Target: anti-sigma factor antagonist

Target sequence: MTQPDAPISGDPLSLATTGDASSPLITLAGDLDYETAPRLLTSVGELDVPPGATVTLDLSGVRFFDSGGINALLRARTALQDRGAELAVRRLSPVVERIFRITGLDTVLVPGTSAGTESGEDPTAG

Starting minibinder sequence: SPEERARRRLREAAEKLKKAIRESDDKENALIIFKLLQQLLENAPPEAVPDVARIFEEDKAYLEQ

Here is the predicted structure of the unmutated complex.
Amino acid sequence: MTQPDAPISGDPLSLATTGDASSPLITLAGDLDYETAPRLLTSVGELDVPPGATVTLDLSGVRFFDSGGINALLRARTALQDRGAELAVRRLSPVVERIFRITGLDTVLVPGTSAGTESGEDPTAG
Amino acid sequence: SPEERARRRLREAAEKLKKAIRESDDKENALIIFKLLQQLLENAPPEAVPDVARIFEEDKAYLEQ
């Protein structure tokens, strides 16, 4: 009976913006792909953020992520940088995490994750 | 084998990056993605290099035109 969504007129991507203007949090759920990427870009563009703000994306609810999603995230990052703000990524679903690691995208979008932080270092092979 | 699975994931990653470059309307984003492809090639095991190098060269040519 239960299905995660029966979208009578909804979209396959849900976005919810919370937090203050200087530290907005956008929570995404569903599919982030070529068809839905404009929804993220519109939401980011509508933010009224001051210079120095950090906009955080929570991707823990993203169940599908492809090349369109890669482009959407990078465009959002660049657009925020153009306005003197920063993009941060808070959480990754397993699907997104796998793609980030394989493509190296985590080194671009999660700057404290690789060489500089050591908290994300893989265990040395046994 | 784990090596074969890793090679297939590497090829799959390169194909996703290629598709992202072709779908990009923003040259700056395309160049960021191209750098990820370059890093993927630099870390590729010898057996995977031919496929990733081909994609790298195709994307380099595409971006230079």
């Amino acid at each position: 009976m239960t299905q995660p969504d029966a979208p009578i007129s909804g979209d396959p991507l849900s976005l919810a913006t919370t937090g203050d203007a200087s530290s907005p949090l956008i929570t995404l759920a569903g599919d982030l792909d070529y068809e839905t990427a404009p929804r993220l870009l519109t939401s980011v563009g509508e933010l009224d953020v001051p210079p120095g703000a950090t906009v955080t994306l929570d991707l823990s609810g993203v169940r599908f992520f492809d090349s369109g999603g890669i482009n959407a995230l990078l465009r959002a990052r660049t657009a925020l940088q153009d306005r003197g703000a920063e993009l941060a990524v808070r959480r990754l679903s397993p699907v997104v995490e796998r793609i980030f690691r394989i493509t190296g995208l985590d080194t671009v979008l999660v700057p404290g994750t690789s060489a500089g932080t050591e908290s994300g270092e893989d265990p040395t092979a046994g | 084998s784990p090596e074969e699975r890793a090679r297939r994931r590497l090829r799959e990653a390169a194909e996703k990056l290629k598709k992202a470059i072709r779908e990009s309307d923003d040259k700056e984003n395309a160049l960021i993605i191209f750098k990820l492809l370059q890093q993927l090639l630099e870390n590729a095991p010898p057996e995977a290099v031919p496929d990733v190098a081909r994609i790298f060269e195709e994307d380099k040519a595409y971006l230079e035109q």

Every structure and effect described here came from a prediction of the interface, and none was measured.

## Step 1: Ala13 to Tyr

Ala13, in the binder's first helix, lay against target Ile102. Modeling suggested that, upon its replacement with Tyr, the binder lost much of its affinity. The variant had no reliable placement on the target, possibly because the ring could not fit where a methyl group had been. Ala13 was kept.

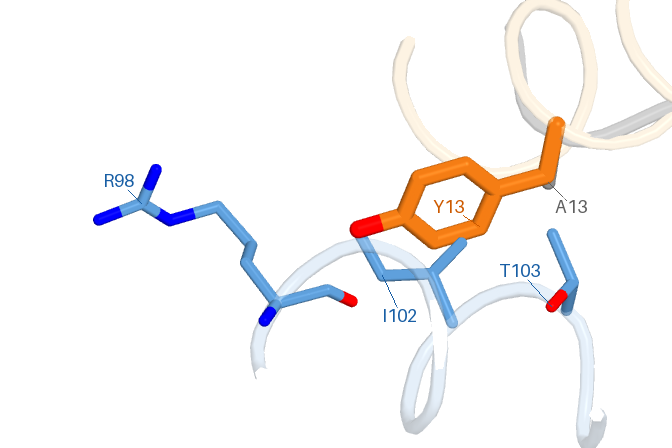
Ala13 to Tyr laid onto the parent's pose, with the old side chain gray, the new one orange and target Arg98, Ile102 and Thr103 blue. Only one of the repeated predictions is pictured each time, with dashes for its possible hydrogen bonds; the text goes by what most predictions agree on, which may be fewer bonds.

## Step 2: Leu17 to Lys

Binder Leu17, one turn further along, touched target Thr103. Placing Lys here in the parent sequence shifted predicted binding very unfavorably. No dependable complex emerged, and the likely cause was the cost of burying a charge in place of a hydrophobic side chain. Leu17 stayed.

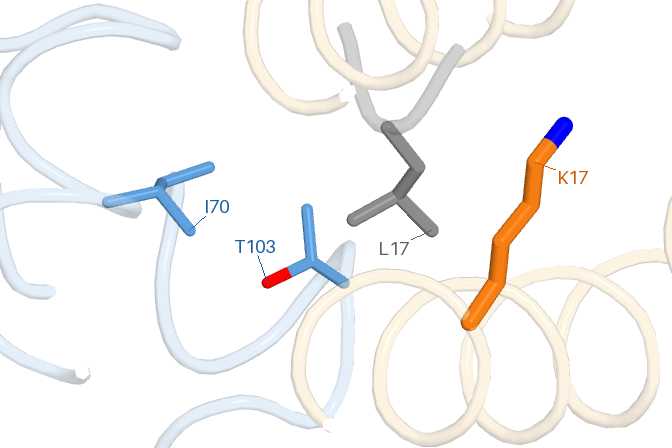
Leu17 to Lys laid onto the parent's pose, with target Ile70 and Thr103.

## Step 3: Asn29 to Asp

Asn29, in the binder's second helix, rested on target Leu74 and hydrogen-bonded to Thr78. Replacing it with Asp greatly weakened predicted binding and left the binder's position uncertain. Asp has nearly the same shape but is charged and lacks the amide's hydrogen-bond donor, which may have suited these surroundings poorly. The replacement was dropped.

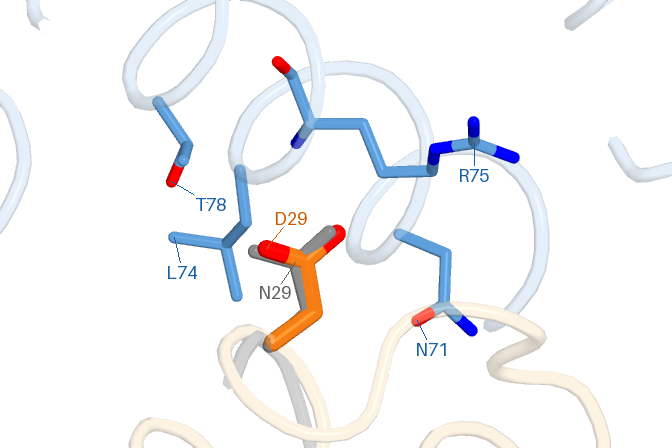
Asn29 to Asp laid onto the parent's pose, with target Asn71, Leu74, Arg75 and Thr78.

## Step 4: Ile33 to Glu

Ile33, also in the binder's second helix, sat against target Ile70 and Leu74. In models of the complex, the Glu variant bound far less favorably than the parent sequence. Its contacts could not be assigned, but a carboxylate was probably a poor partner for two aliphatic side chains. Ile33 remained.

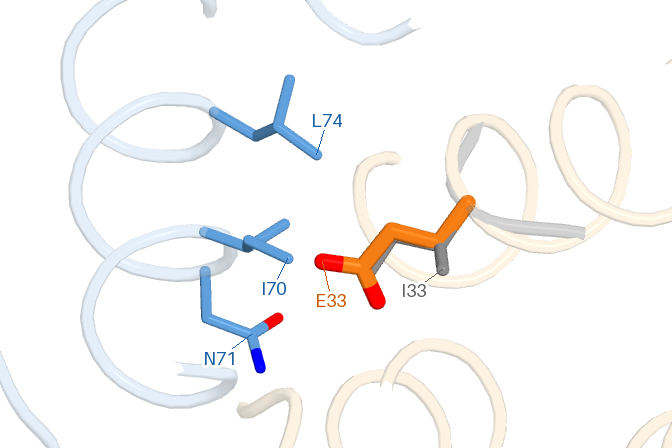
Ile33 to Glu laid onto the parent's pose, with target Ile70, Asn71 and Leu74.

## Step 5: Lys16 to Ile

Lys16, in the binder's first helix, leaned on target Ile99. For the binder carrying Ile here, predicted association was favored over the parent sequence. Ile16 touched target Ser67 instead, and the gain may have come from taking a charge away from a largely nonpolar patch. This variant became the parent sequence.

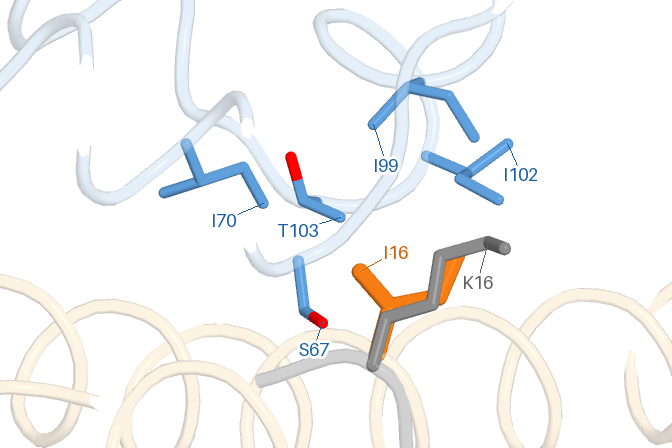
Lys16 to Ile, with target Ser67, Ile70, Ile99, Ile102 and Thr103.

## Step 6: Arg7 to Ala

This step concerned Arg7 to Ala, at a position in the binder's first helix with no lasting target contact. It helped predicted binding. Ala7 made no lasting contact either, so the contacts did not explain the gain, although alanine's preference for helices may have contributed. Ala7 was carried forward with Ile16.

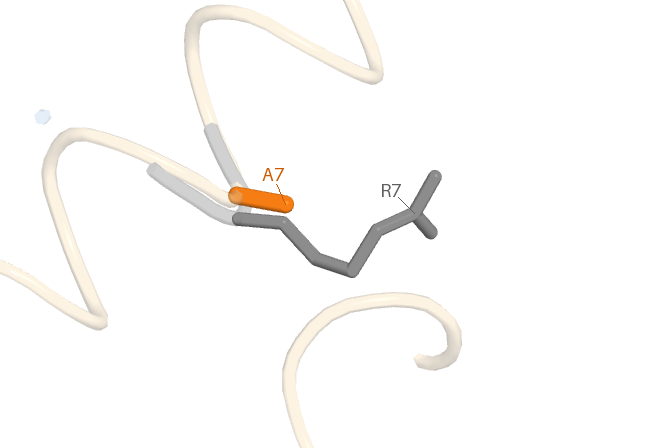
Arg7 to Ala, with no target residue near enough to be drawn.

## Step 7: Asn29 to Asp

In the updated parent sequence, binder Asn29 still touched target Leu74 and hydrogen-bonded to Thr78. Modeling suggested that changing it to Asp cost a large share of the affinity. Asp29 kept the Leu74 contact but lost the bond to Thr78, which probably left its charge poorly satisfied at the interface. Asn29 was retained.

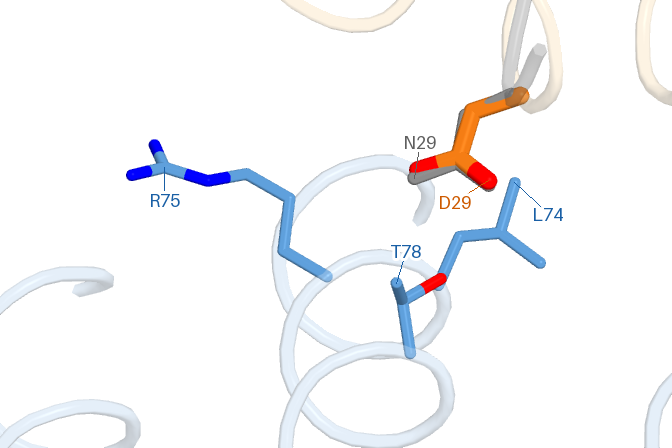
Asn29 to Asp, with target Leu74, Arg75 and Thr78.

## Step 8: Ile32 to Trp

Ile32, in the binder's second helix, met target Val108. Trp, when placed here in the parent sequence, shifted computed binding sharply for the worse. It only grazed Val108, suggesting that the bulky indole could not settle where the smaller side chain had. The replacement was discarded.

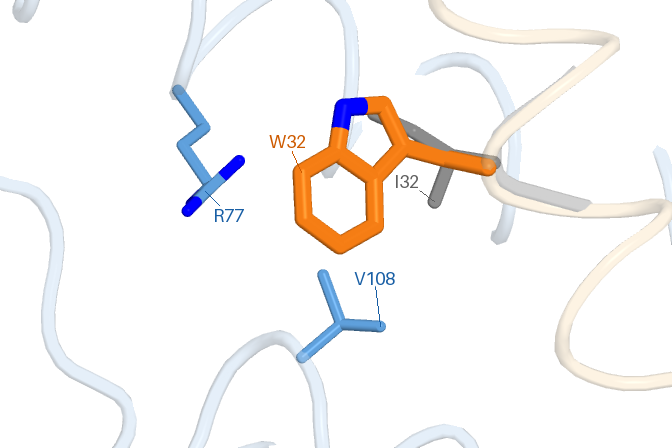
Ile32 to Trp, with target Arg77 and Val108.

## Step 9: Arg9 to Lys

Arg9, in the binder's first helix, lay along target Ile102. Replacing it with Lys had essentially no effect on predicted binding. Lys9 made only glancing contact with target Arg98 and Ile102. Both versions put a positive charge near Arg98, which may be why they fared alike. The parent sequence kept Arg9.

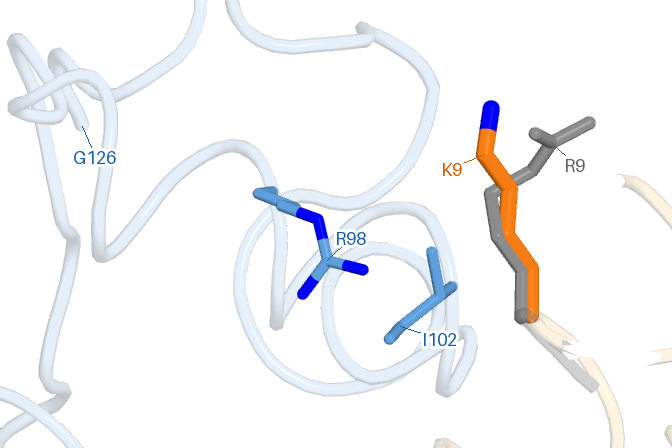
Arg9 to Lys, with target Arg98, Ile102 and Gly126.

## Step 10: Leu17 to Pro and Asn29 to Met

Binder Leu17 touched target Thr103, while binder Asn29 engaged target Leu74 and Thr78. In models of the complex, the variant with Pro17 and Met29 bound much less favorably than the parent sequence, and no trustworthy arrangement was found. Proline could have disrupted the first helix, and Met could not offer the amide's hydrogen bonding, but their effects were not separated. Neither was kept.

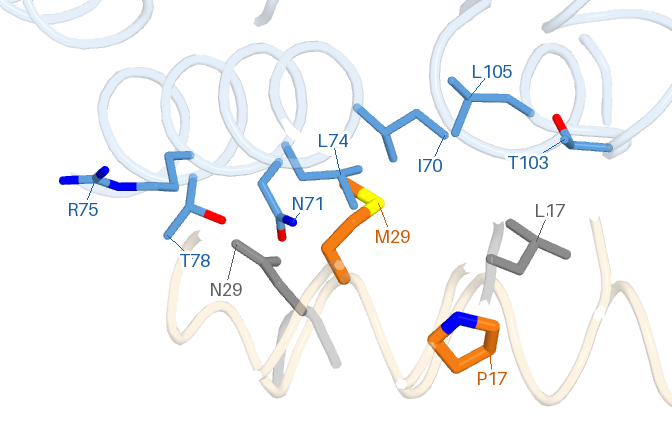
Leu17 to Pro and Asn29 to Met laid onto the parent's pose, with target residues including Ile70, Leu74, Thr78 and Thr103.

## Step 11: Ile16 to Met

Binder Ile16 rested against target Ser67. With Met in its place, predicted association was on par with the parent sequence. Met16 reached target Asp66, Ser67, Ile70 and Ile99, and binder Leu10 picked up target Ile102. However, binder Glu12 lost its salt bridge to target Arg98 and its contact with Ile102, and binder Ala13 left target Thr103. The gains and losses plausibly canceled. Ile16 stayed.

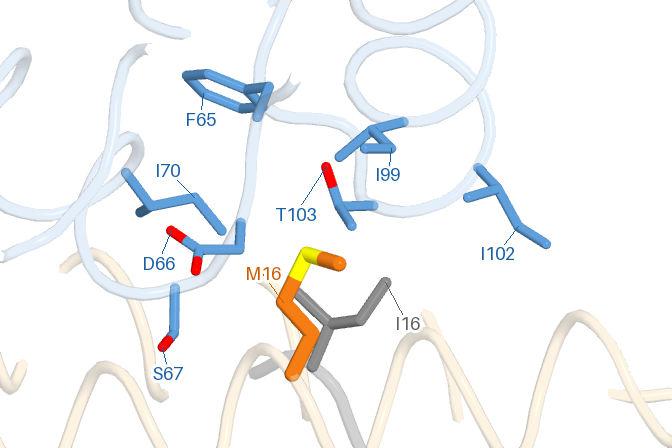
Ile16 to Met, with target residues including Asp66, Ser67, Ile70 and Ile99.

## Step 12: Ile16 to Lys

Here binder Ile16, which touched target Ser67, went back to Lys. This hurt predicted binding badly. Lys16 contacted target Asp66 and Ile99, and binder Leu40 reached target Ile102, but binder Glu12 and Ala13 lost the same contacts as in step 11. Since Met had tolerated those losses, the likely difference was that charged Lys could not make up for them with comparable hydrophobic packing. Ile16 was kept.

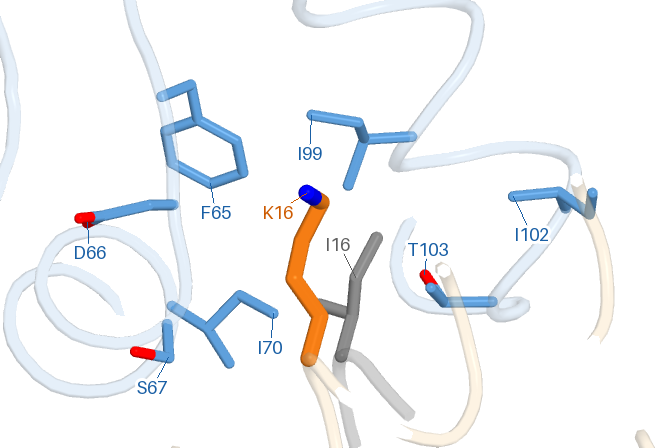
Ile16 to Lys, with target residues including Asp66, Ser67, Ile99 and Ile102.

## Step 13: Ile32 to Leu

Binder Ile32 sat against target Val108. Modeling suggested that, upon its replacement with Leu, the binder retained its affinity. Leu32 made the same contact, so size and aliphatic character seemed to matter more than branching. The parent sequence was unchanged.

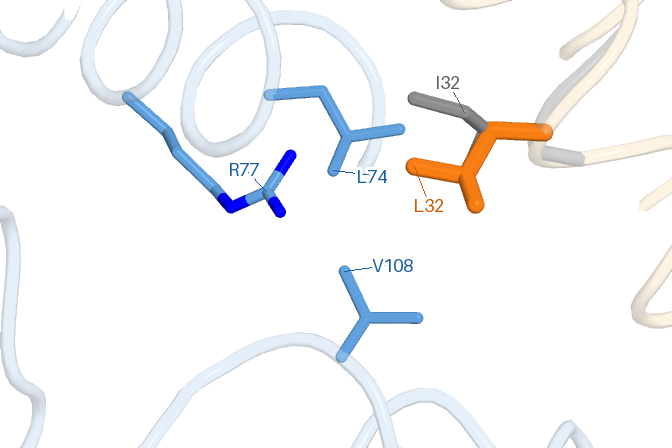
Ile32 to Leu, with target Leu74, Arg77 and Val108.

## Step 14: Asn29 to Asp and Ile33 to Leu

Binder Asn29 and Ile33 both touched target Leu74, and Asn29 also hydrogen-bonded to target Thr78. Asp29 and Leu33, placed together in the parent sequence, left predicted binding about where it was. Both touched Leu74, and Asp29 held the bond to Thr78. Elsewhere, binder Ile16 lost contact with target Ser67, and binder Glu23 lost a hydrogen bond to the backbone of target Gly68.

Asp29 alone had been very costly in the same parent sequence in step 7. Leu33 therefore appeared to compensate, perhaps by adjusting the packing so that the carboxylate could accept a hydrogen bond from Thr78. The pair was not carried forward.

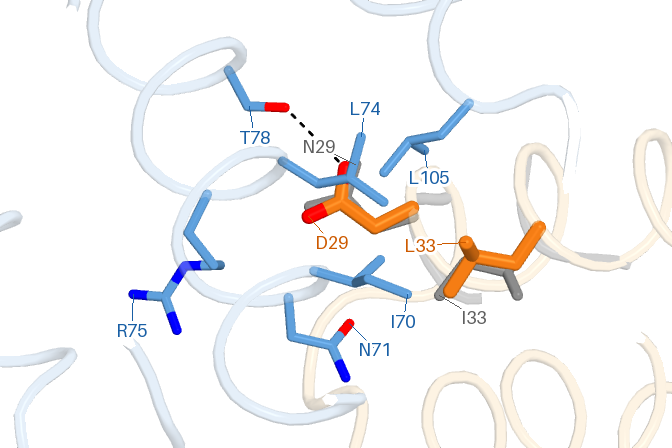
Asn29 to Asp and Ile33 to Leu, with target residues including Ile70, Leu74 and Thr78.

## Step 15: Arg9 to Asp and Lys18 to Ser

In the binder's first helix, Arg9 touched target Ile102, and Lys18 had no persistent target contact. Replacing them with Asp and Ser, respectively, improved predicted binding. Asp9 kept the Ile102 contact and formed a salt bridge with target Arg98. Ser18 found no regular partner on the target, and binder Glu23 lost its bond to the backbone of target Gly68.

Turning repulsion from Arg98 into attraction was the likeliest explanation, though neither replacement was tried alone. Both entered the parent sequence.

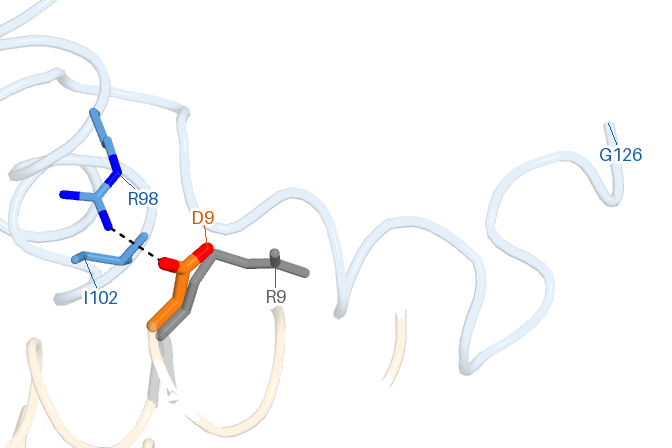
Arg9 to Asp, with target Arg98, Ile102 and Gly126.

## Step 16: Ile32 to Leu

Binder Ile32 still met target Val108 in the new parent sequence. In models of the complex, the Leu variant bound about as favorably as that parent. Leu32 preserved the contact, again suggesting that either isomer could fill the space. Ile32 remained.

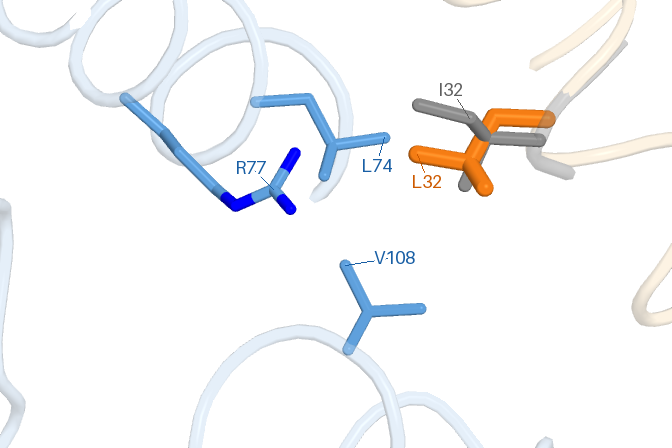
Ile32 to Leu, with target Leu74, Arg77 and Val108.

## Step 17: Asp9 to Glu

Binder Asp9 paired with target Arg98 and touched Ile102. For the binder carrying Glu here, computed association was level with the parent sequence. The longer side chain kept both interactions and added a salt bridge to target Arg101. That bridge may have been too exposed to solvent, or too costly in flexibility, to add anything. Asp9 was kept.

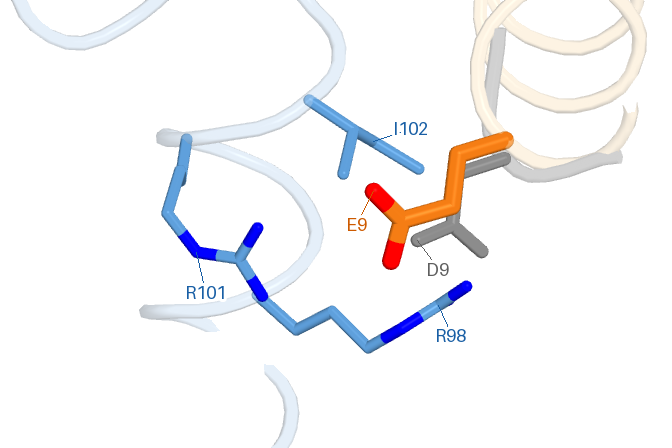
Asp9 to Glu, with target Arg98, Arg101 and Ile102.

## Final design

The best design was the variant from step 15, which combined Arg7 to Ala, Arg9 to Asp, Lys16 to Ile and Lys18 to Ser. It was predicted to bind far better than the starting sequence, and its interface was modeled with confidence.

Final sequence: SPEERAARDLREAAEILSKAIRESDDKENALIIFKLLQQLLENAPPEAVPDVARIFEEDKAYLEQ

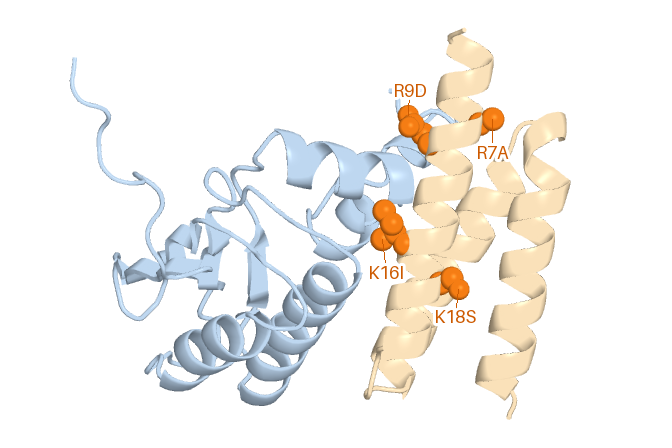
The whole final complex, with the target pale blue, the binder pale orange and the side chains that differ from the start as orange spheres.

## What the target wanted from a binder

On the binder's first helix, the predictions favored designs with Asp or Glu at position 9, facing target Arg98, which also paired with binder Glu12. They favored small Ala13 against target Ile102 and Thr103, hydrophobic Ile or Met at position 16, and Leu17 against target Thr103. Binder Lys19, Ala20 and Glu23 gathered around target Ser67 but were never varied. Away from the interface, Ala was preferred to Arg at binder position 7.

On the second helix, the predictions favored a residue at position 29 that hydrogen-bonded to target Thr78: Asn, or Asp when accompanied by Leu33. Medium-sized aliphatic side chains suited binder position 32, against target Val108, and position 33, by target Ile70 and Leu74. Binder Leu36 and Leu40, also never varied, extended this packing toward target Leu105 and Thr103.

The predictions argued against large aromatic rings at binder positions 13 and 32, Lys at 16 or 17, Glu at 33, Asp29 on its own, and the combination of Pro17 with Met29.